Reading a nanobody interface against a DUF4890 domain-containing protein

The target was a DUF4890 domain-containing protein from Chitinophaga, and the binder was a nanobody. Residues are numbered sequentially along each chain as shown.

Target sequence: MVLKTKTRPAFLAAFLMLITFAASAQNKAILKDSTPEQLAKMQTEWMQEKLGLSTTQTAQVYDVNLQYARKNAPLLQSTAGKRSRFKKLKALQEEKLAALGKILDADQYKNYEALRKQMLNSIKESRK

Starting nanobody sequence: EVQLVESGGGLVQAGGSLRLSCVASGIGARLKFMAWYRQPPGNERDWVATIFLDRTYYADSVKGRFTVSRDNAKNTLYLQMNSLEPEDTATYYCWDGFNLIWGQGTLVTVSS

Computed backbone of the complex, before any changes:
Amino acid sequence: MVLKTKTRPAFLAAFLMLITFAASAQNKAILKDSTPEQLAKMQTEWMQEKLGLSTTQTAQVYDVNLQYARKNAPLLQSTAGKRSRFKKLKALQEEKLAALGKILDADQYKNYEALRKQMLNSIKESRK
Amino acid sequence: EVQLVESGGGLVQAGGSLRLSCVASGIGARLKFMAWYRQPPGNERDWVATIFLDRTYYADSVKGRFTVSRDNAKNTLYLQMNSLEPEDTATYYCWDGFNLIWGQGTLVTVSS
Repeated sequence: MVLKTKTRPAFLAAFLMLITFAASAQNKAILKDSTPEQLAKMQTEWMQEKLGLSTTQTAQVYDVNLQYARKNAPLLQSTAGKRSRFKKLKALQEEKLAALGKILDADQYKNYEALRKQMLNSIKESRK
Repeated sequence: EVQLVESGGGLVQAGGSLRLSCVASGIGARLKFMAWYRQPPGNERDWVATIFLDRTYYADSVKGRFTVSRDNAKNTLYLQMNSLEPEDTATYYCWDGFNLIWGQGTLVTVSS
């Protein structure tokens, strides 16, 4: 993955964020007890505030966040095929990033990737 | 920029109660995704309780004894701790998941 890892930094960061997010006791509790609609609402409000989304972008981002929250839900709650579930979640995250790239402008997309990395760092700090 | 300041820690006897406060200040303070963590002496920081939107979540070790709440008018997150045990001794930290920041912590010591 040498050159491909460098050419897909968003993919790697999304991969680590998803694993780290699912592994923490807080995030497991939230994922277990939250609906896709609740997760999409929080993600959209976070993105609206941090990225300065327009009203049109906010509606479009909500639809994407909801679509993928719904697709992720059975995979996150399943206990079977851990390696297969992980691979599927990774592929869904790549699809989501591509969909967001059609909605966000270049600066918004760059800032979104930076904020997701910051979230991963904050979660790692909670494990010190 | 948002800042978090915890208070209300101190020394308390086993079986007692304390209420911790976390005041959020600065433009962009949101109490939509807030948590309490604690760090026992010589140990890693452990999750305690979270408010996410209008829902609350608790670690198994504190369910039924601790209650997380917020007062949006005061930009303050609370942790009500009842039936305290010596094992609850720790530095308690406030975390803002919306702004990705930590407070400086407040020490709680529960004596036998």

Every structure and every binding outcome described here was computed by a structure prediction model, and none was measured in a laboratory.

The first candidate carried two mutations in the nanobody's CDR3, p.Asn99Thr and p.Leu100Ile. My read on the pair was probably no real difference in predicted affinity. Asn99 had hydrogen-bonded to target Lys50, while Thr99 made only slight contact with Lys50 and Gln118. Ile100 kept Leu100's packing against target Gln118 and Met119, as might be expected of two greasy side chains of similar size. Small gains and losses elsewhere may have cancelled out. Neither mutation was carried forward, so the starting design remained the running best.

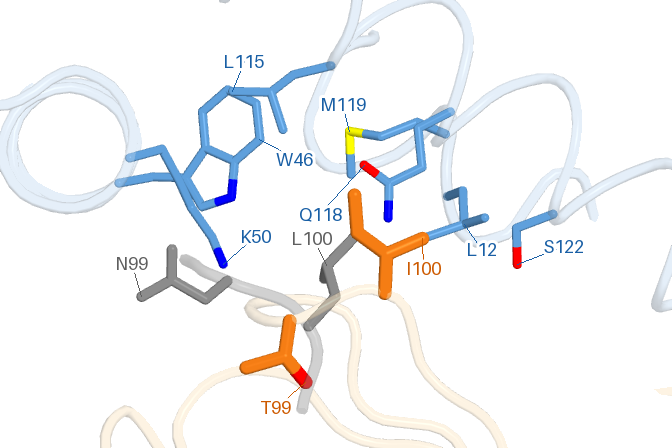
Close-up of p.Leu100Ile and p.Asn99Thr near target residues Lys50, Gln118 and Met119, with the old side chains in gray, the new ones in orange and the target's residues in blue. These views use one predicted model apiece and draw its polar contacts as dashes; the discussion ignores those that don't recur across predictions.

The second candidate combined p.Phe52Lys and p.Leu53Gln in CDR2 with p.Gly97Val in CDR3. If tested, it should come out far behind the running best, according to the prediction. Phe52 had rested against target Ile30, Leu39 and Met42, and Leu53 against Met42, while Gly97 lightly touched Trp46. The model could not place the mutated residues reliably, so their new contacts cannot be read. A likely reason is that charged lysine and polar glutamine suited this greasy patch poorly, though Gly97Val was not tested apart from them. All three were dropped.

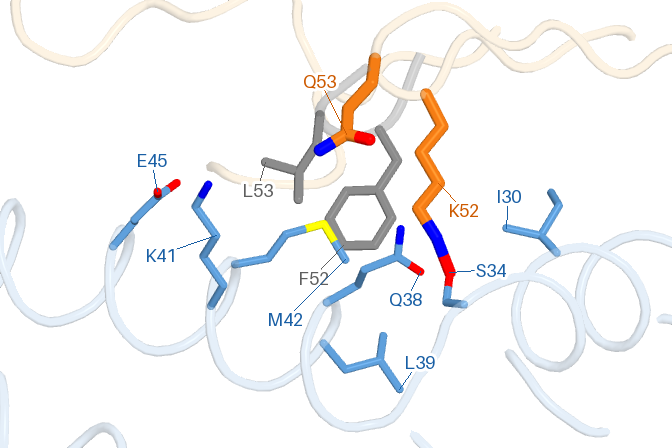
Close-up of p.Phe52Lys and p.Leu53Gln near target residues Ile30, Leu39 and Met42.

The third candidate carried p.Arg30His in CDR1 and p.Arg55Asn in CDR2. What happened to predicted binding with this pair was that it went up. Arg30 had formed a salt bridge with target Glu49; His30 hydrogen-bonded to that same glutamate and packed against it. Arg55's side chain had hydrogen-bonded to the backbone of target Asp33, whereas Asn55 reached Gln38 instead. The contacts do not make clear why exchanging two arginines helped, and the mutations were not separated. Both were carried forward in the new running best.

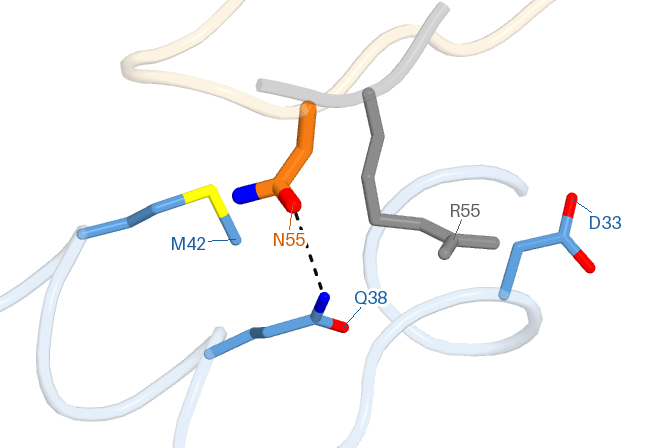
Close-up of p.Arg55Asn near target residues Asp33, Gln38 and Met42.

The fourth candidate carried p.Leu53Gly in CDR2, with p.Phe98Trp and p.Leu100Phe in CDR3. With these mutations, the binder appeared, by prediction, to bind the target more tightly. Gly53 gave up Leu53's packing on target Lys41, Met42 and Glu45. Trp98 kept Phe98's contacts with Glu45, Trp46 and Glu49 and added a hydrogen bond to Glu49. Phe100 held on to Gln118 and Met119, reached Trp46 and Leu115 as well, and gained a backbone hydrogen bond to Ser122. The larger aromatic side chains probably covered more of the target, but the three mutations came as a group. All were kept, making this the running best.

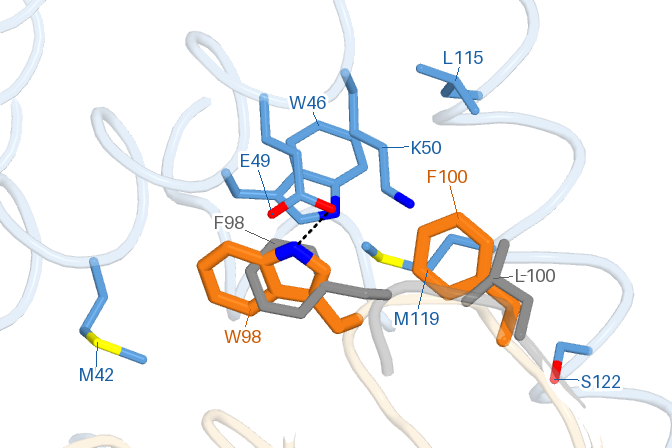
Close-up of p.Phe98Trp and p.Leu100Phe near target residues Trp46, Glu49, Leu115 and Met119.

The fifth candidate carried two CDR1 mutations, p.Lys32Ser and p.Phe33Trp. Against the running best, it likely lost on predicted binding. Lys32 had formed a salt bridge with target Glu45, but Ser32 made only a glancing contact with Met42. Trp33 gained a hydrogen bond to Gln26 and contact with Met119 while losing Phe33's packing on Phe15 and Leu16. The missing positive charge opposite Glu45 is one plausible cause, though the change at 33 could have contributed. Both mutations were set aside.

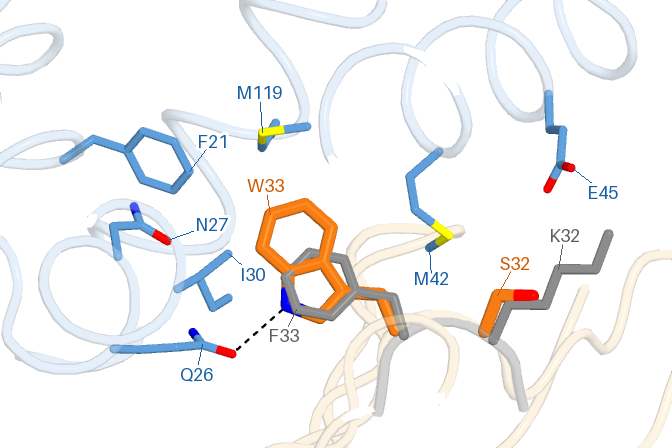
Close-up of p.Phe33Trp and p.Lys32Ser near target residues Gln26, Ile30, Glu45 and Met119.

The sixth candidate paired p.Ala35Val in CDR1 with p.Phe100Leu in CDR3. My read was a probable loss in predicted affinity. Position 35 touched target Gln26 only lightly before and after. Leu100 still packed on Gln118 and Met119, and now on Ser122, but lost Phe100's contacts with Trp46 and Leu115 and its backbone hydrogen bond to Ser122. The smaller side chain probably covered less surface. Phe33 and Tyr37 also lost contacts, so the blame cannot be assigned to one mutation. The running best was unchanged.

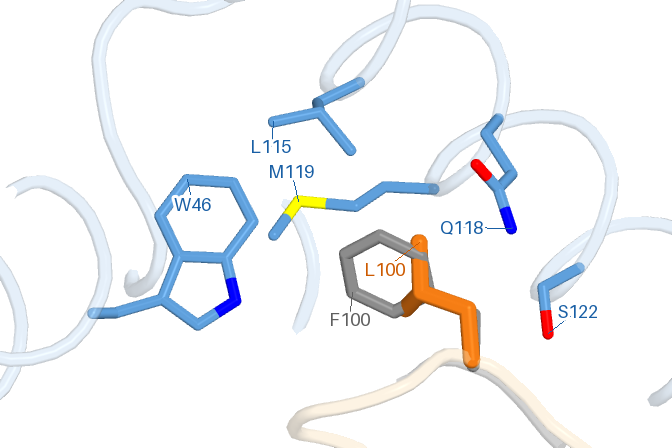
Close-up of p.Phe100Leu near target residues Trp46, Leu115, Gln118, Met119 and Ser122.

The seventh candidate carried p.Phe33Leu in CDR1 and p.Asn99Tyr in CDR3. If tested, it should come out far behind the running best, by prediction. Phe33 had packed on target Phe15, Leu16, Gln26 and Ile30; Leu33 kept just a light touch on Met119. Tyr99 lost Asn99's hydrogen bond to Lys50 and only brushed Glu49 and Lys50. The whole predicted pose shifted, and the Lys32 salt bridge with Glu45 disappeared too. Smaller leucine may have filled the space at 33 less well, but the shift blurs any single cause. Neither mutation was kept.

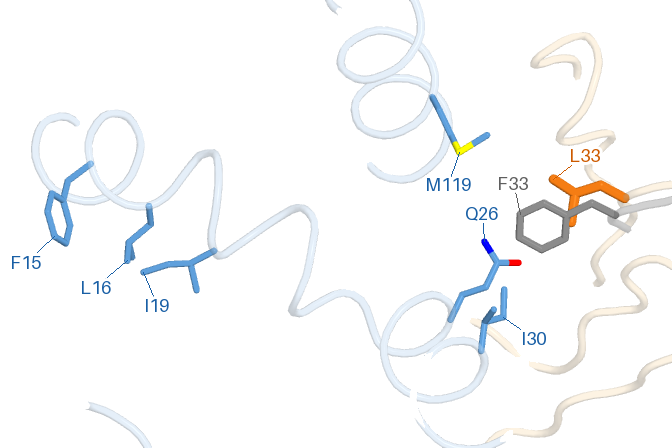
Close-up of p.Phe33Leu near target residues Phe15, Leu16, Gln26, Ile30 and Met119.

The eighth candidate carried p.Phe52Leu in CDR2 and p.Trp98Phe in CDR3. What happened to predicted binding was that it went down. Leu52 kept contact with target Ile30 and Met42 but lost Phe15, Leu16 and Leu39. Phe98 still packed on Trp46 and Glu49, yet lost its packing on Glu45 and the hydrogen bond to Glu49. Both replacements were smaller, which probably reduced the buried contact. The unmutated Lys32 also lost its salt bridge with Glu45. The running best stayed in place.

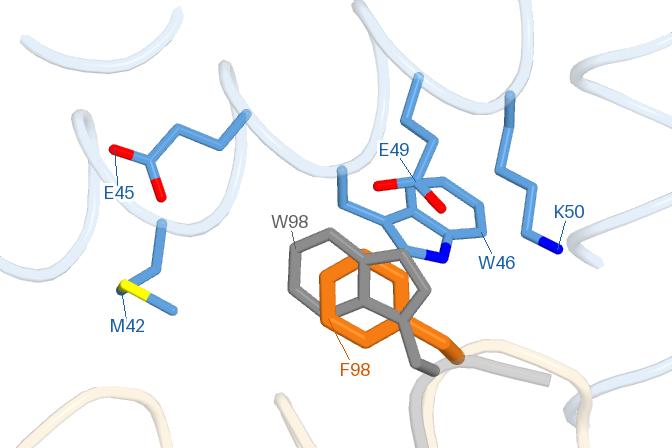
Close-up of p.Trp98Phe near target residues Glu45, Trp46, Glu49 and Lys50.

The ninth candidate carried p.His30Met and p.Phe33Leu, both in CDR1. With them, the binder appeared, by prediction, to bind the target far less tightly. His30 had hydrogen-bonded to target Glu49, whereas Met30 made only slight contact there. Leu33 had no lasting contact with the target, in place of Phe33's packing on Phe15, Leu16, Gln26 and Ile30. Methionine's uncharged, greasy side chain was probably a poor partner for glutamate, but the two changes cannot be weighed separately. Both were discarded.

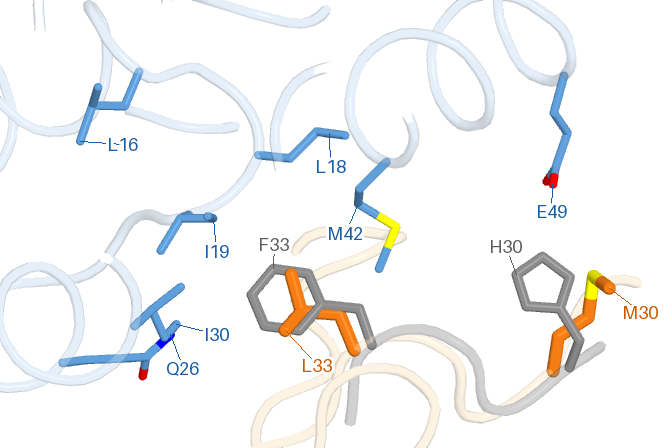
Close-up of p.Phe33Leu and p.His30Met near target residues Gln26, Ile30 and Glu49.

The tenth candidate paired p.Thr50Ile in CDR2 with p.Asn99Val in CDR3. Against the running best, it likely lost on predicted binding by a wide margin. Thr50 had both hydrogen-bonded to and packed against target Gln26; Ile50 leaned on Ile30 instead. Val99 made slight contact with Lys50, without Asn99's hydrogen bond. Each mutation replaced a polar side chain with a greasy one that could not renew the lost bond, a likely part of the problem. The running best was retained.

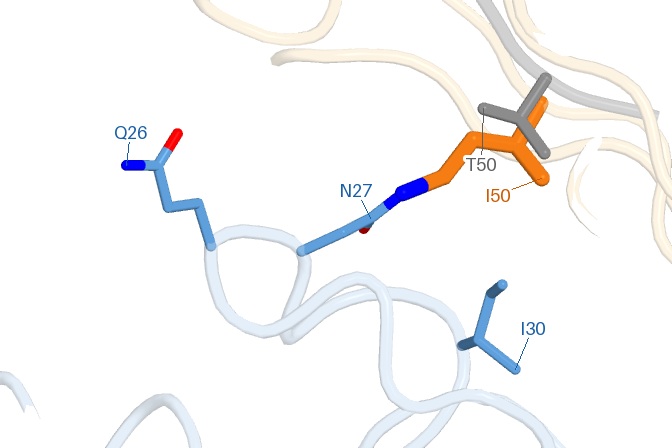
Close-up of p.Thr50Ile near target residues Gln26, Asn27 and Ile30.

The eleventh candidate carried p.Phe33Pro in CDR1, with p.Trp98Arg and p.Phe100Tyr in CDR3. My read was probably a large loss in predicted affinity. Before the change, Phe33 packed on target Phe15, Leu16, Gln26 and Ile30; Trp98 covered Glu45, Trp46 and Glu49; and Phe100 covered Trp46, Leu115, Gln118 and Met119. The model gave no trustworthy position for any of the replacements, so the loss cannot be traced to particular contacts. Changing three aromatic anchors together probably left the binder poorly held. None was carried forward.

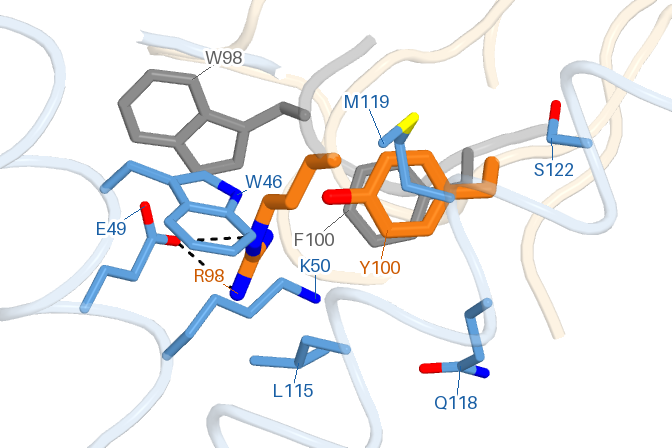
Close-up of p.Phe100Tyr and p.Trp98Arg near target residues Trp46, Glu49, Leu115 and Met119.

The twelfth candidate carried p.Tyr57Phe in CDR2 and p.Gly97Arg in CDR3. If tested, it should come out ahead of the running best, by prediction. Phe57 kept Tyr57's packing on target Ala29 and Ile30 but lost the hydrogen bond to Ser34. Gly97 had only grazed Phe15, whereas Arg97 hydrogen-bonded to Gln26 and Asn27 and packed on Gln26. In the framework, the unmutated Arg45 gained a salt bridge with Glu125. Arg97's long polar side chain plausibly helped, though the pair was not split. Both mutations entered the new running best.

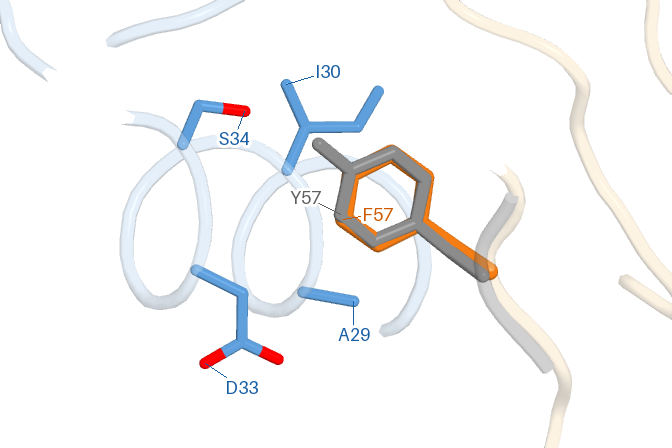
Close-up of p.Tyr57Phe near target residues Ala29, Ile30, Asp33 and Ser34.

The thirteenth candidate carried p.Ala35Phe in CDR1 and p.Phe100Asn in CDR3. What happened to predicted binding was that it went down sharply. Phe35 packed on target Gln26, which Ala35 had only touched, while Thr50 lost its contacts with that same glutamine. Asn100 kept a hydrogen bond to Ser122 but gave up Phe100's packing on Trp46, Leu115, Gln118 and Met119. A small polar side chain was probably a weak substitute in that greasy setting, though bulky Phe35 may also have done harm. The running best held.

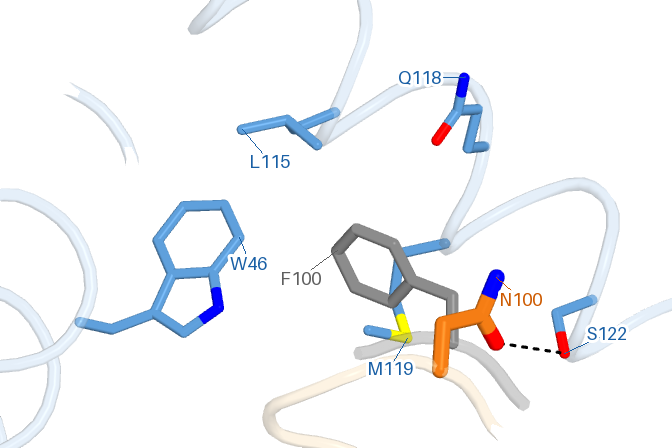
Close-up of p.Phe100Asn near target residues Trp46, Leu115, Gln118, Met119 and Ser122.

The fourteenth candidate combined p.Ala35His in CDR1 with p.Arg97Lys and p.Phe100Tyr in CDR3. With these, the binder appeared, by prediction, to bind the target far less tightly. His35 packed on target Gln26. Lys97 lost Arg97's hydrogen bonds to Gln26 and Asn27 and only skimmed Phe21 and Met119. Tyr100 kept Trp46, Met119 and the backbone hydrogen bond to Ser122, but lost Leu115 and Gln118. Keeping the positive charge at 97 evidently did not preserve its contacts, although the overall loss has three possible sources. All three mutations were dropped.

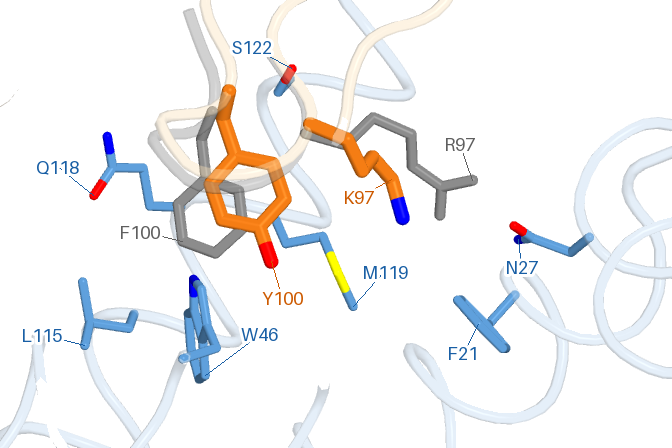
Close-up of p.Phe100Tyr and p.Arg97Lys near target residues Asn27, Trp46, Leu115 and Gln118.

The fifteenth candidate carried p.His30Asn and p.Phe33Gly in CDR1. Against the running best, it likely lost on predicted binding, and heavily. Asn30 made only slight contact with target Glu49, without His30's hydrogen bond. Gly33 had no lasting contact, where Phe33 had packed on Ile30. Glycine has no side chain to fill that space, a probable contributor. Framework Arg45 also lost its salt bridge with Glu125, so the damage reached beyond CDR1. Neither mutation was kept.

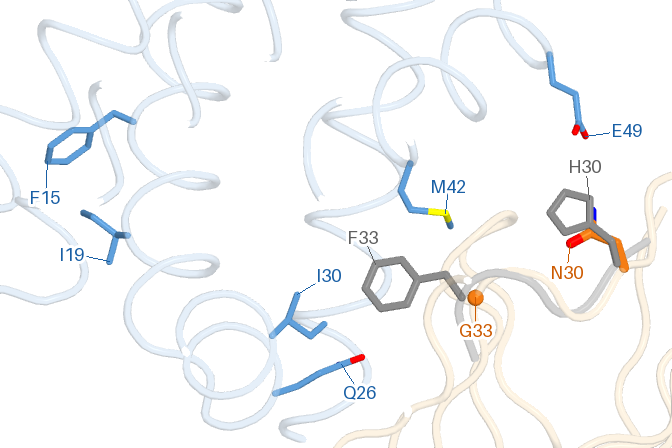
Close-up of p.Phe33Gly and p.His30Asn near target residues Ile30 and Glu49.

The sixteenth candidate carried p.Lys32His in CDR1, p.Gly53Ile in CDR2 and p.Trp98Phe in CDR3. My read was probably a large loss in predicted affinity. His32 replaced Lys32's salt bridge with a hydrogen bond to target Glu45 and packed on it. Ile53 gained packing on Gln38, Lys41 and Met42. Phe98 kept the packing on Met42, Glu45, Trp46 and Glu49 but lost the hydrogen bond to Glu49. With so many contacts kept or gained, the interface does not explain the size of the drop. The running best was unchanged.

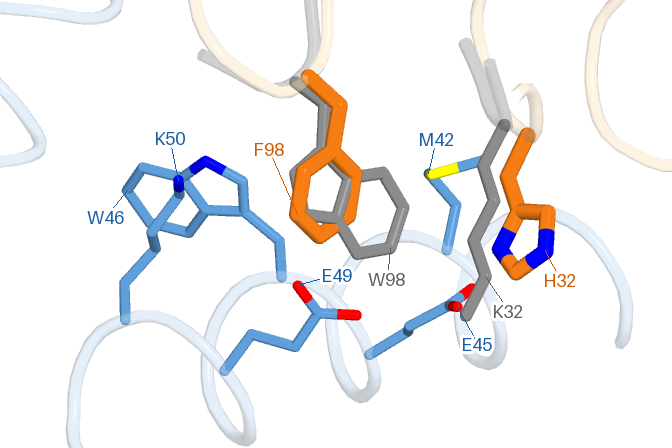
Close-up of p.Trp98Phe and p.Lys32His near target residues Glu45, Trp46 and Glu49.

The seventeenth candidate carried p.Asn55Lys and p.Phe57Tyr in CDR2, with p.Phe100Gly in CDR3. If tested, it should come out about level with the running best, by prediction. Lys55 formed a salt bridge with target Asp33, and Tyr57 added packing and a hydrogen bond to the same aspartate. Gly100, however, kept only faint contact with Gln118, Met119 and Ser122, losing Phe100's broad packing. New polar contacts around Asp33 may have offset that loss. None of the three was carried forward.

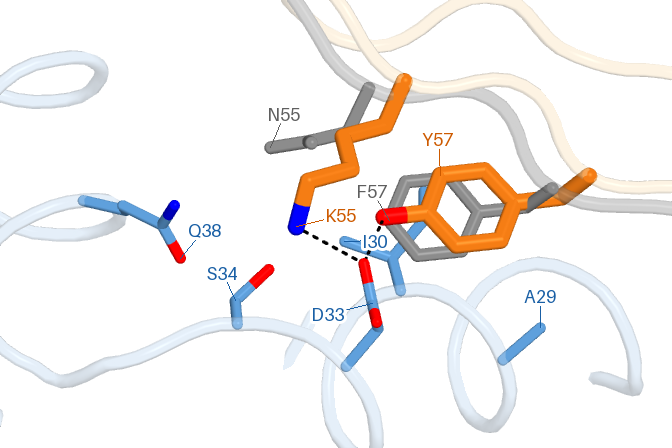
Close-up of p.Phe57Tyr and p.Asn55Lys near target residues Ala29, Ile30, Asp33 and Gln38.

The overall best was therefore the twelfth candidate, predicted to bind far better than the starting design. It differed by p.Arg30His, p.Leu53Gly, p.Arg55Asn, p.Tyr57Phe, p.Gly97Arg, p.Phe98Trp and p.Leu100Phe.

Final nanobody sequence: EVQLVESGGGLVQAGGSLRLSCVASGIGAHLKFMAWYRQPPGNERDWVATIFGDNTFYADSVKGRFTVSRDNAKNTLYLQMNSLEPEDTATYYCWDRWNFIWGQGTLVTVSS

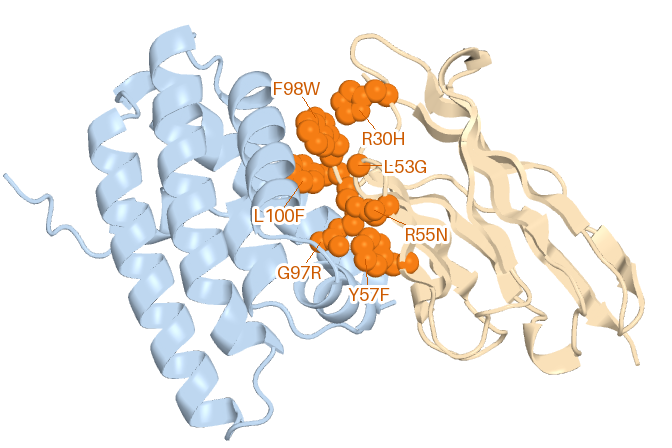
The whole final complex, with the target in pale blue, the binder in pale orange and the side chains that differ from the start shown as orange spheres.

Taken together, the predictions favored a binder that set aromatic side chains against the target's greasy surfaces and placed polar or positive groups beside its acids and Gln26. In CDR3, Trp98 covered Trp46 and reached Glu49; phenylalanine and arginine there appeared only in losing combinations. Phe100 suited the area around Trp46, Leu115 and Met119, but it was not indispensable, since glycine came out level when Lys55 and Tyr57 accompanied it. Arg97 served Gln26 and Asn27, and lysine did not reproduce those contacts.

In CDR1, the predictions favored keeping Lys32 opposite Glu45, His30 beside Glu49 and Phe33 near Ile30; every replacement tried for these three in the improved designs fell in a losing group. In CDR2, Phe52 suited Ile30, Leu39 and Met42, and Thr50 suited Gln26. Position 57 accepted either phenylalanine or tyrosine, and position 55 either asparagine or lysine, at least in the groups tested. Asn99 was best left alone or changed cautiously: threonine was level, while valine and tyrosine came with large losses.

What to avoid, on this evidence, was charge at 52, shrinking the aromatic at 33, and enlarging Ala35, which accompanied a loss each time. Because mutations always came in groups, these remain leanings to test one position at a time.